# A minibinder on the sheet edge of a cyanovirin-N domain

The binder covered an edge strand of a cyanovirin-N domain-containing protein from Piloderma croceum, along with the adjoining sheet face and loops. This surface offered backbone for pairing, exposed hydrophobic side chains and a few charges at the rim.

Target sequence: MKSTSIFVAVGLAFCQLAAAAPKASSANSIDIQWWTQTNFTGSTDSGDAMPGKCYSLRNPFRDTVQSLQVDSESTCLFFILDACVGQSLFLNGSMEVLPSPFPNNTLSYMCADDTSD

Starting binder sequence: SSFFYIMSDSFPKRFKEFKKKYLKKAGIDEIDDPEEEDELMREFMRELIKEIKKKIKEEEEKEKLLQ

The two are predicted to dock like this:
Amino acid sequence: MKSTSIFVAVGLAFCQLAAAAPKASSANSIDIQWWTQTNFTGSTDSGDAMPGKCYSLRNPFRDTVQSLQVDSESTCLFFILDACVGQSLFLNGSMEVLPSPFPNNTLSYMCADDTSD
Amino acid sequence: SSFFYIMSDSFPKRFKEFKKKYLKKAGIDEIDDPEEEDELMREFMRELIKEIKKKIKEEEEKEKLLQ
Repeated sequence: MKSTSIFVAVGLAFCQLAAAAPKASSANSIDIQWWTQTNFTGSTDSGDAMPGKCYSLRNPFRDTVQSLQVDSESTCLFFILDACVGQSLFLNGSMEVLPSPFPNNTLSYMCADDTSD
Repeated sequence: SSFFYIMSDSFPKRFKEFKKKYLKKAGIDEIDDPEEEDELMREFMRELIKEIKKKIKEEEEKEKLLQ
């Protein structure tokens, strides 16, 4: 009785620690989230970007993004053309309203960790 | 807490120039190893971020002088 209760509680805590690999230790990717309306509203999705890799937005988010959030310890470039070409928005942090020409005009992105000065 | 900058320059052209300098410095004609190319892109991104942050700081300092 006592062993079973302690074992369950310890098992749950241990499983949570073991099952929840620390993001900082196992993930080399950068978290991004985007929205189809301003101020982080409307439809949304997120991505995990490996540093230095070009990613395309998937439908229905191609040419529909109006607000963005990039992990505060990272910087991303958001491009008006696919394959990381064309004008780009260099962003660290969040942006409630994208500047021209990026609203509804963003197709790809590439990110890097901010190892700031 | 956030910052942004808009780049008009072609990103692929900037990387191509960066890679050209790397190849010349290393004394090689091409990169055969895909991982070496990936590492070069990561280094390029780090340098680009430094450059852009420097430009942002310079613009902020100019605005302070106008106050």

The 67-residue minibinder laid its strand beside target residues Ser88 to Asn92, while its short first helix and long second helix covered the sheet face. The structures were generated by modelling, and all effects on binding were predicted from them rather than measured. Each candidate carried substitutions in the current lead, initially the starting binder, and was compared with that lead.

## The long helix and the Pro51 loop

Changing methionine 41 to asparagine sent computed binding sharply down. The methionine had lain against target Gly52 and Met110. Asparagine hydrogen-bonded to the Gly52 backbone but no longer reached Met110, suggesting that a polar bond was poor compensation for hydrophobic contact here.

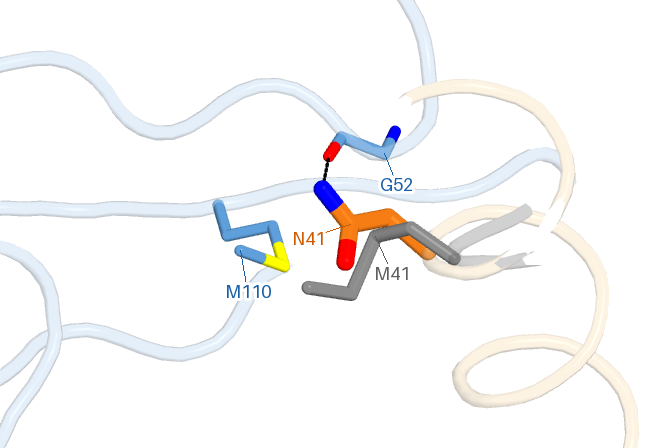
Methionine 41 (old side chain, gray) to asparagine (new, orange), with target Gly52 and Met110 in blue. These views use one predicted model apiece and draw its polar contacts as dashes; the description keeps to bonds found in a majority of the models.

Arginine 42 to threonine, lysine 50 to glutamate and isoleucine 52 to glutamine were together predicted to be harmful. Threonine hydrogen-bonded to the backbone of target Pro51 and Gly52, and Glu50 had no steady partner. Glutamine still met target Phe90, though an amide may have suited that ring less than isoleucine did.

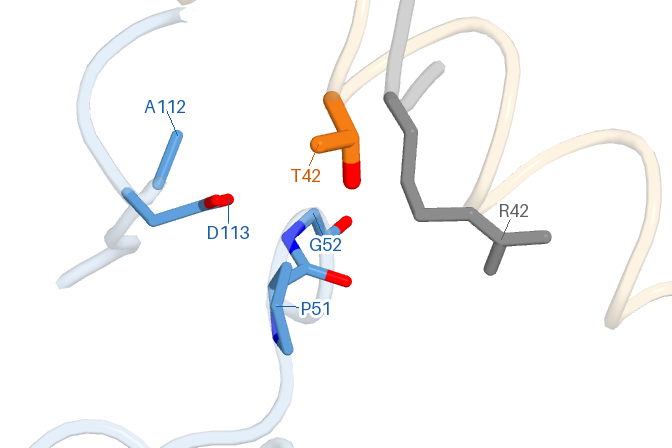
Arginine 42 to threonine, near target Pro51, Gly52, Ala112 and Asp113.

## The paired strand and the sheet face

The next candidate combined serine 2 to asparagine, isoleucine 6 to lysine and serine 10 to methionine, and computed binding fell steeply. Position 2 lost its hydrogen bond to target Ser94, while Met10 found no steady contact. Lysine stayed against target Pro99 and Phe102 and added a bond to the Ser100 backbone. These modest shifts did not explain so large a fall.

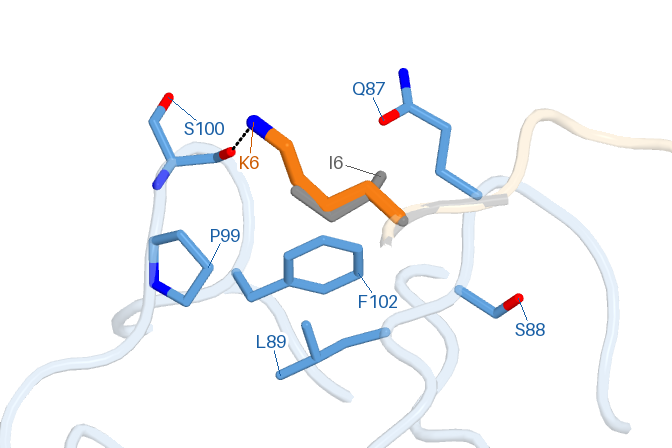
Isoleucine 6 to lysine, with target Pro99, Ser100 and Phe102.

Tyrosine 5 to tryptophan, methionine 45 to glutamine and isoleucine 49 to arginine were predicted to be very harmful, leaving no reliable binding arrangement. Tyr5 had paired with the backbone of target Phe90. Met45 had covered target Leu77 and Met110 to Ala112, and Ile49 had touched target Thr75 and Phe90. Polar groups probably fitted this greasy face badly, although the bulkier tryptophan could also have contributed.

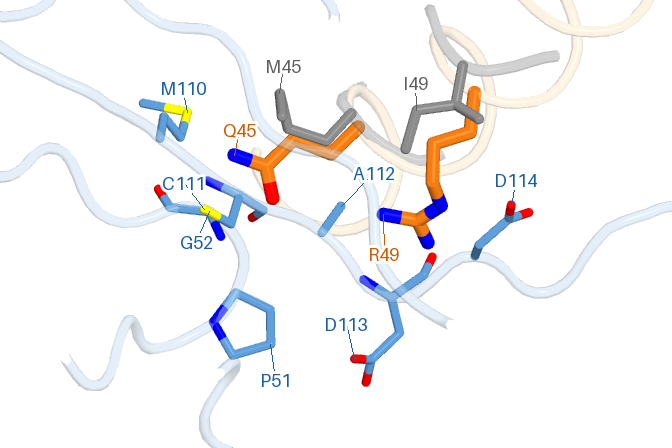
Methionine 45 to glutamine and isoleucine 49 to arginine, overlaid on the earlier pose near target Met110 to Asp114.

With phenylalanine 4 to leucine, aspartate 38 to asparagine and methionine 45 to phenylalanine, computed binding again dropped far. The complex was too uncertain for new contacts to be assigned. The set removed a ring from target Leu89, Met95 and Pro99, took away the charge pairing with target Lys53, and put a rigid ring where flexible Met45 had fitted.

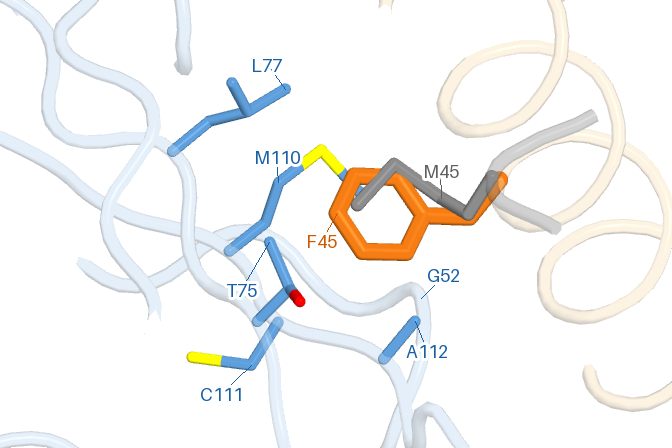
Methionine 45 to phenylalanine, with target Leu77, Met110 and Ala112.

Computed binding went up when methionine 7 was changed to aspartate. The residue kept its backbone pairing with target Ser88 and now touched Phe90. Binder Ser8 gained a hydrogen bond to target Gln87 and binder Phe3 reached target Thr75, although binder Ser2 lost its contacts. A shorter side chain may have let the strand settle better. This candidate became the current lead.

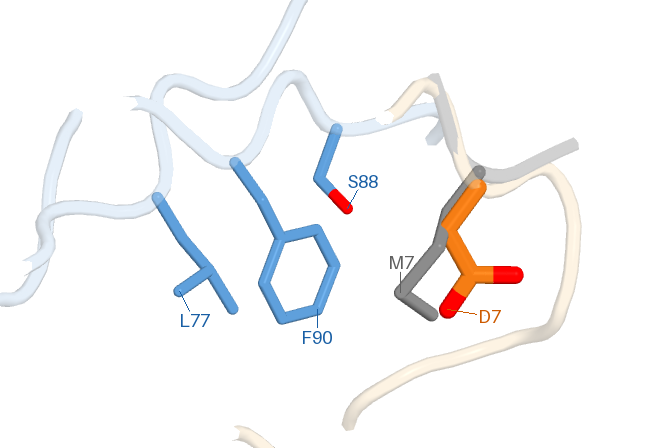
Methionine 7 to aspartate, beside target Leu77, Ser88 and Phe90.

Phenylalanine 4 to leucine, tyrosine 5 to histidine and phenylalanine 11 to leucine proved strongly harmful in the prediction, and no dependable pose emerged. The original rings had covered target Leu89, Met95 and Pro99 (from position 4), Phe90 (from 5), and Leu77, Phe79 and Met110 (from 11). Shrinking them together plausibly left too little hydrophobic surface in contact.

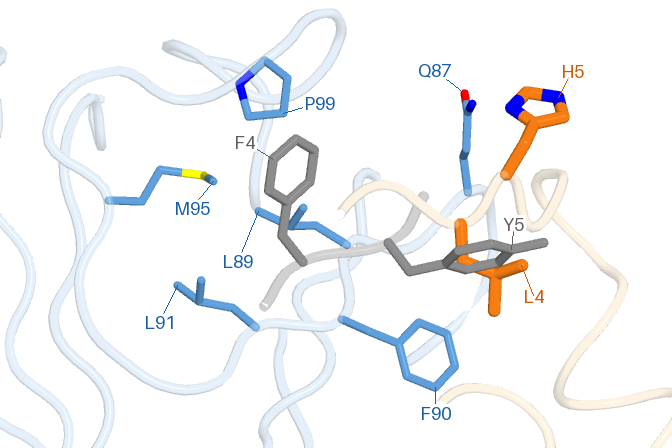
Phenylalanine 4 to leucine and tyrosine 5 to histidine, overlaid on the earlier pose near target Leu89, Phe90, Met95 and Pro99.

Phenylalanine 3 to tyrosine was predicted to be harmless, with no clear benefit. Backbone pairing with target Asn92 persisted, and the new hydroxyl hydrogen-bonded to target Thr75 and Asp114, while binder Tyr5 lost side-chain contact with target Phe90. The new bonds may merely have replaced bonds to water. The substitution was not kept.

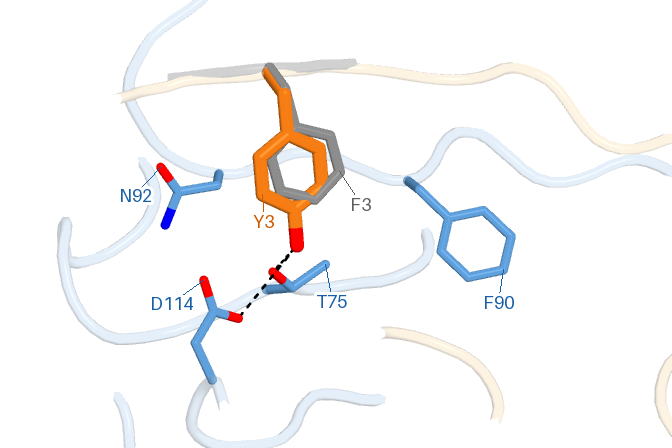
Phenylalanine 3 to tyrosine, with target Thr75, Asn92 and Asp114.

Phenylalanine 4 to tyrosine, isoleucine 6 to arginine and leucine 48 to glutamate together raised computed binding. Tyrosine preserved the old ring's contacts. Arginine lay along target Pro99 and Phe102 and hydrogen-bonded to the Ser100 backbone, though lysine had done likewise in an unfavorable candidate. Glu48 only grazed target Phe90, which binder Phe11 and Ile49 now touched. No substitution could be singled out, and all three entered the current lead.

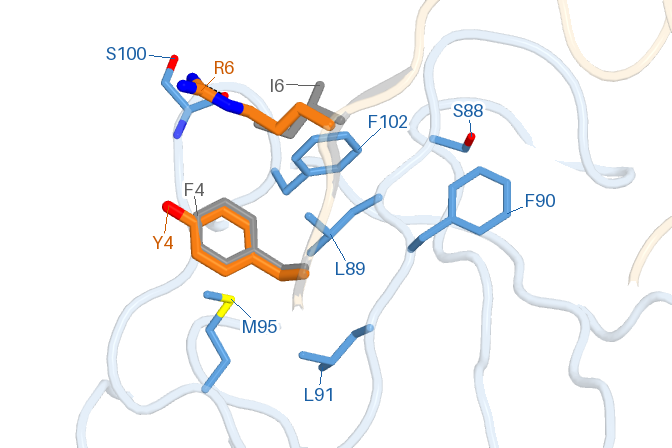
Isoleucine 6 to arginine and phenylalanine 4 to tyrosine, with target Leu89, Met95, Ser100 and Phe102.

## Around Phe90 and the charged rim

Combining phenylalanine 3 to tyrosine, aspartate 38 to asparagine and isoleucine 52 to valine lowered computed binding greatly. Tyr3 bonded to target Thr75 but this time not to Asp114, and valine stayed on target Phe90. Position 38 lost its salt bridge to target Lys53 and found no steady replacement, which may have loosened that end of the helix.

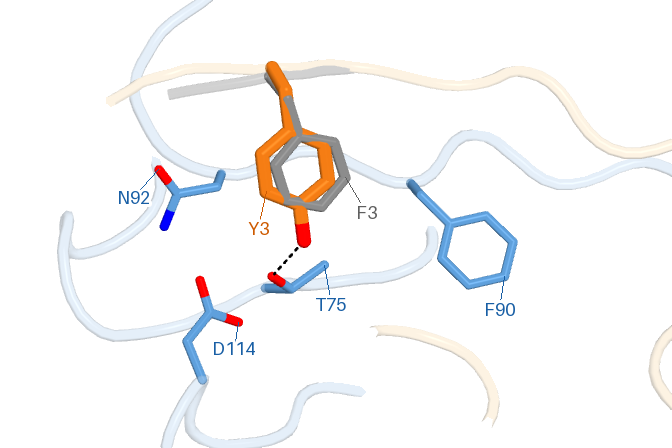
Phenylalanine 3 to tyrosine, near target Thr75, Phe90, Asn92 and Asp114.

Aspartate 7 to glutamate, aspartate 38 to glutamate and glutamate 48 to aspartate were predicted to be severely harmful, and the binder had no well-defined placement. Every charge was conserved, so side-chain length or backbone preference probably mattered. The original residues had sat by target Ser88, Lys53 and Phe90, respectively.

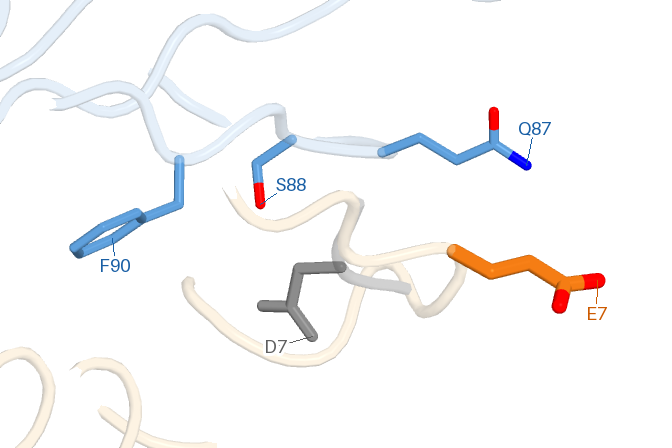
Aspartate 7 to glutamate, with target Gln87, Ser88 and Phe90.

A large fall in computed binding followed phenylalanine 3 to methionine, methionine 41 to arginine and glutamate 48 to arginine. No trustworthy complex was obtained. The set removed the ring beside target Thr75 and Asn92, placed a charge where Met41 had met target Met110, and reversed the charge near target Phe90. Any of these could have been responsible.

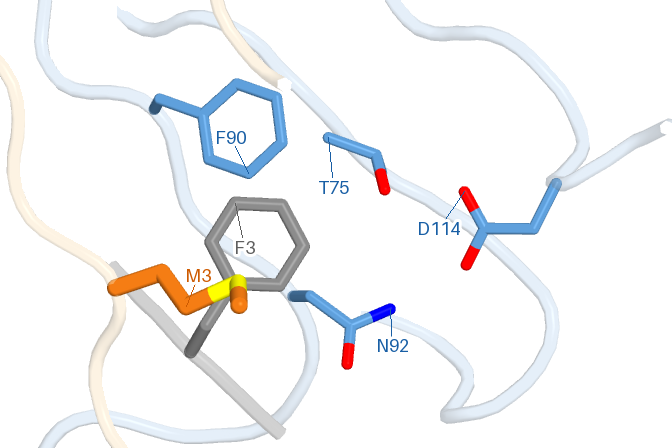
Phenylalanine 3 to methionine, with target Thr75, Phe90 and Asn92.

Proline 12 to arginine, aspartate 38 to glutamate and isoleucine 49 to phenylalanine took computed binding far down. Arginine traded proline's contact with target Val85 for hydrogen bonds to the Ala83 and Cys84 backbone. Glu38 hardly reached target Lys53. Phe49 extended to target Ala112, but binder Asp7 and Phe11 left target Phe90, so the larger ring may have disturbed the packing around it.

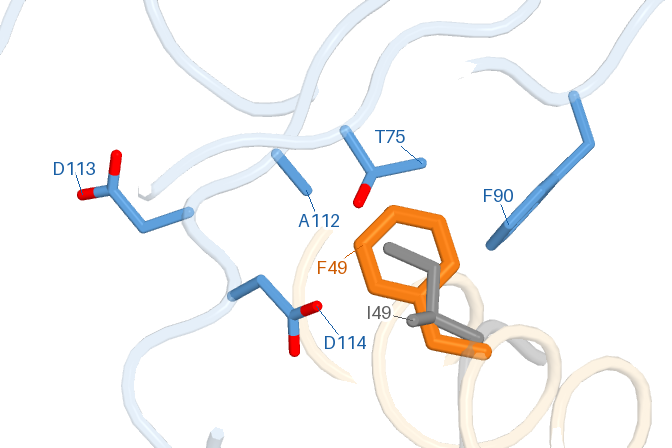
Isoleucine 49 to phenylalanine, with target Thr75, Phe90 and Ala112.

On its own, tyrosine 5 to glutamine was predicted to be highly harmful. Tyrosine had both paired with and rested against target Phe90, whereas glutamine lay by target Ser100 and Phe102. Binder Ser2 also replaced Phe3 as the partner of target Asn92. The strand had apparently slipped out of register, suggesting that tyrosine helped hold its alignment.

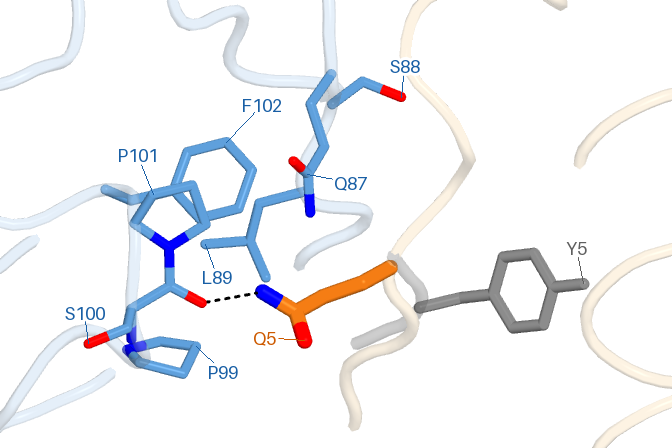
Tyrosine 5 to glutamine, with the old binder overlaid on the new pose near target Ser100 and Phe102.

Aspartate 38 to asparagine, arginine 42 to alanine and isoleucine 52 to valine were jointly predicted to be helpful. Asn38 rested against target Gly52 and Lys53 without a salt bridge, Ala42 touched target Pro51, and Val52 remained on target Phe90. Binder Arg46 gained a salt bridge to target Asp113, and binder Phe11 regained target Met110.

The same asparagine and valine had fared badly alongside Tyr3 and Arg42, so their effect seemed to depend on context. Alanine perhaps let the helix sit closer, but it was never tested alone. This candidate became the current lead.

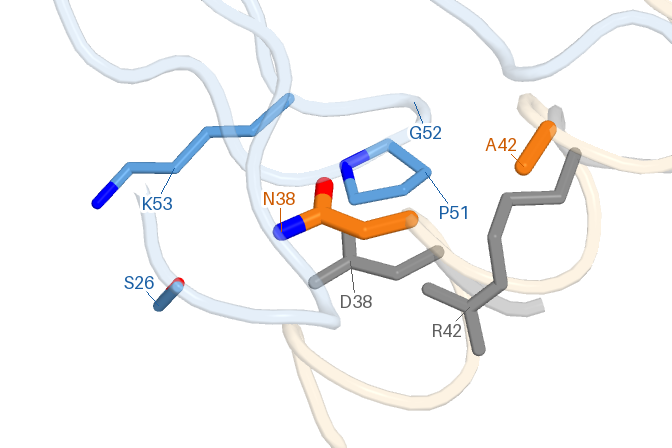
Aspartate 38 to asparagine and arginine 42 to alanine, with target Pro51, Gly52 and Lys53.

## The Ser88 end of the strand

Computed binding held steady with aspartate 7 to glycine. Backbone pairing with target Ser88 survived and a bond to Gln87 appeared, while contact with Phe90 was lost. The earlier gain at this position therefore probably owed more to removing methionine than to adding a charge. Aspartate was retained.

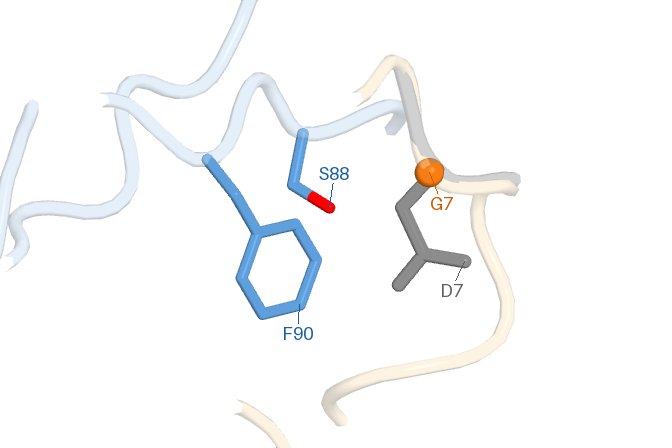
Aspartate 7 to glycine, beside target Ser88 and Phe90.

Arginine 6 to isoleucine, aspartate 7 to methionine and aspartate 9 to glycine drove computed binding well down. Isoleucine could not keep the hydrogen bond to target Ser100, and glycine only brushed target Gly86. Met7 touched target Phe90 while binder Tyr5 and Phe11 lost their packing against it, consistent with crowding by a long side chain.

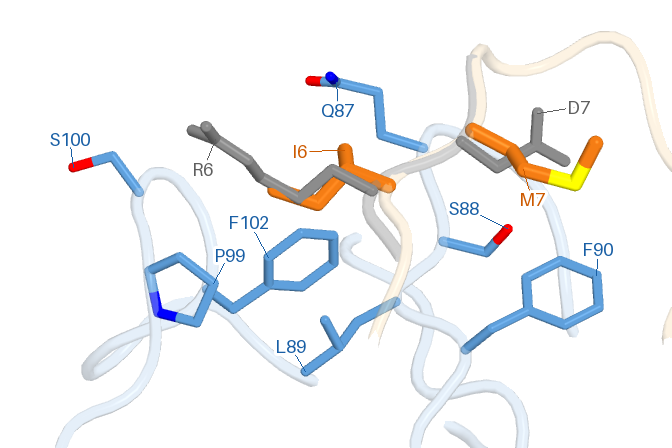
Arginine 6 to isoleucine and aspartate 7 to methionine, with target Phe90, Pro99, Ser100 and Phe102.

## The flanks of the long helix

Glutamate 48 to lysine was predicted to be very harmful. Both side chains touched target Phe90, but binder Phe11 lost its contact with that ring. The contacts scarcely accounted for the size of the effect, and the charge reversal may also have upset interactions within the binder.

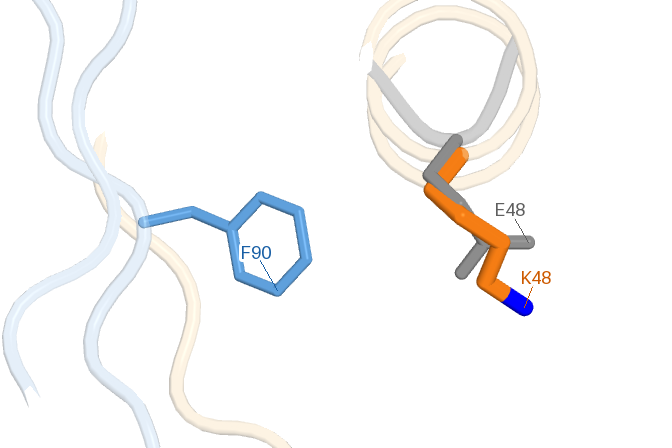
Glutamate 48 to lysine, beside target Phe90.

Alanine 42 to tyrosine lowered computed binding. The ring kept target Pro51, reached Ala112 and hydrogen-bonded to Asp113. However, binder Arg46 lost its salt bridge to Asp113, and binder Asn38 left target Gly52. The added contacts seemed to come at the expense of their neighbors, and alanine stayed.

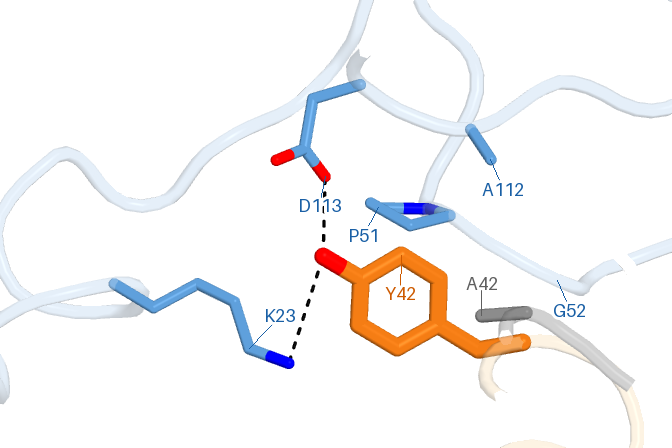
Alanine 42 to tyrosine, with target Pro51, Gly52, Ala112 and Asp113.

## The interface as a whole

The best design carried Tyr4, Arg6, Asp7, Asn38, Ala42, Glu48 and Val52, and its computed binding was far above that of the starting binder, with a confidently modelled interface.

Final binder sequence: SSFYYRDSDSFPKRFKEFKKKYLKKAGIDEIDDPEEENELMAEFMREEIKEVKKKIKEEEEKEKLLQ

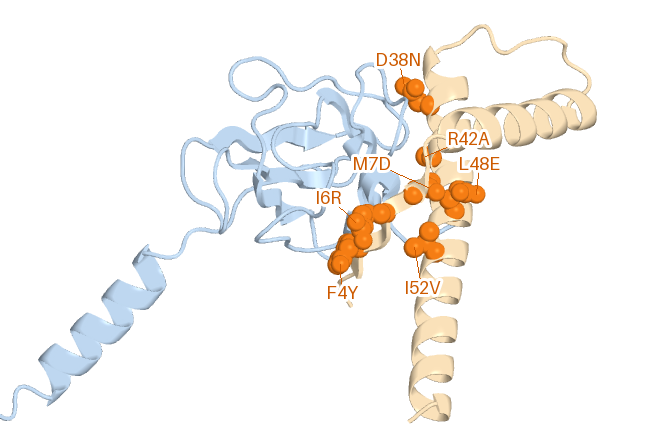
The final complex, with the target pale blue, the binder pale orange and the substituted side chains as orange spheres.

The predictions favored a strand paired in register, with binder positions 3, 5 and 7 opposite target Asn92, Phe90 and Ser88. They favored aromatic residues at 3 to 5, most clearly tyrosine at 5, and a small residue at 7. Arginine at 6 suited the target's Pro99 to Phe102 loop, although the evidence came only from combined substitutions.

Across the sheet face, the favored designs kept hydrophobic binder residues Phe11, Met41, Met45 and Ile49 against the patch around target Leu77, Phe79, Phe90 and Met110. Only Met41 among these was tested alone. At the edges, the preferred arrangement had alanine at 42, glutamate at 48, and binder Arg46 and Lys53 paired with target Asp113 and Asp114.

The predictions argued against polar replacements on the hydrophobic face, methionine at 7, tyrosine at 42 and lysine at 48. Extra hydrogen bonds alone were a poor guide, and they did not improve computed binding when they came at the cost of hydrophobic packing or strand register.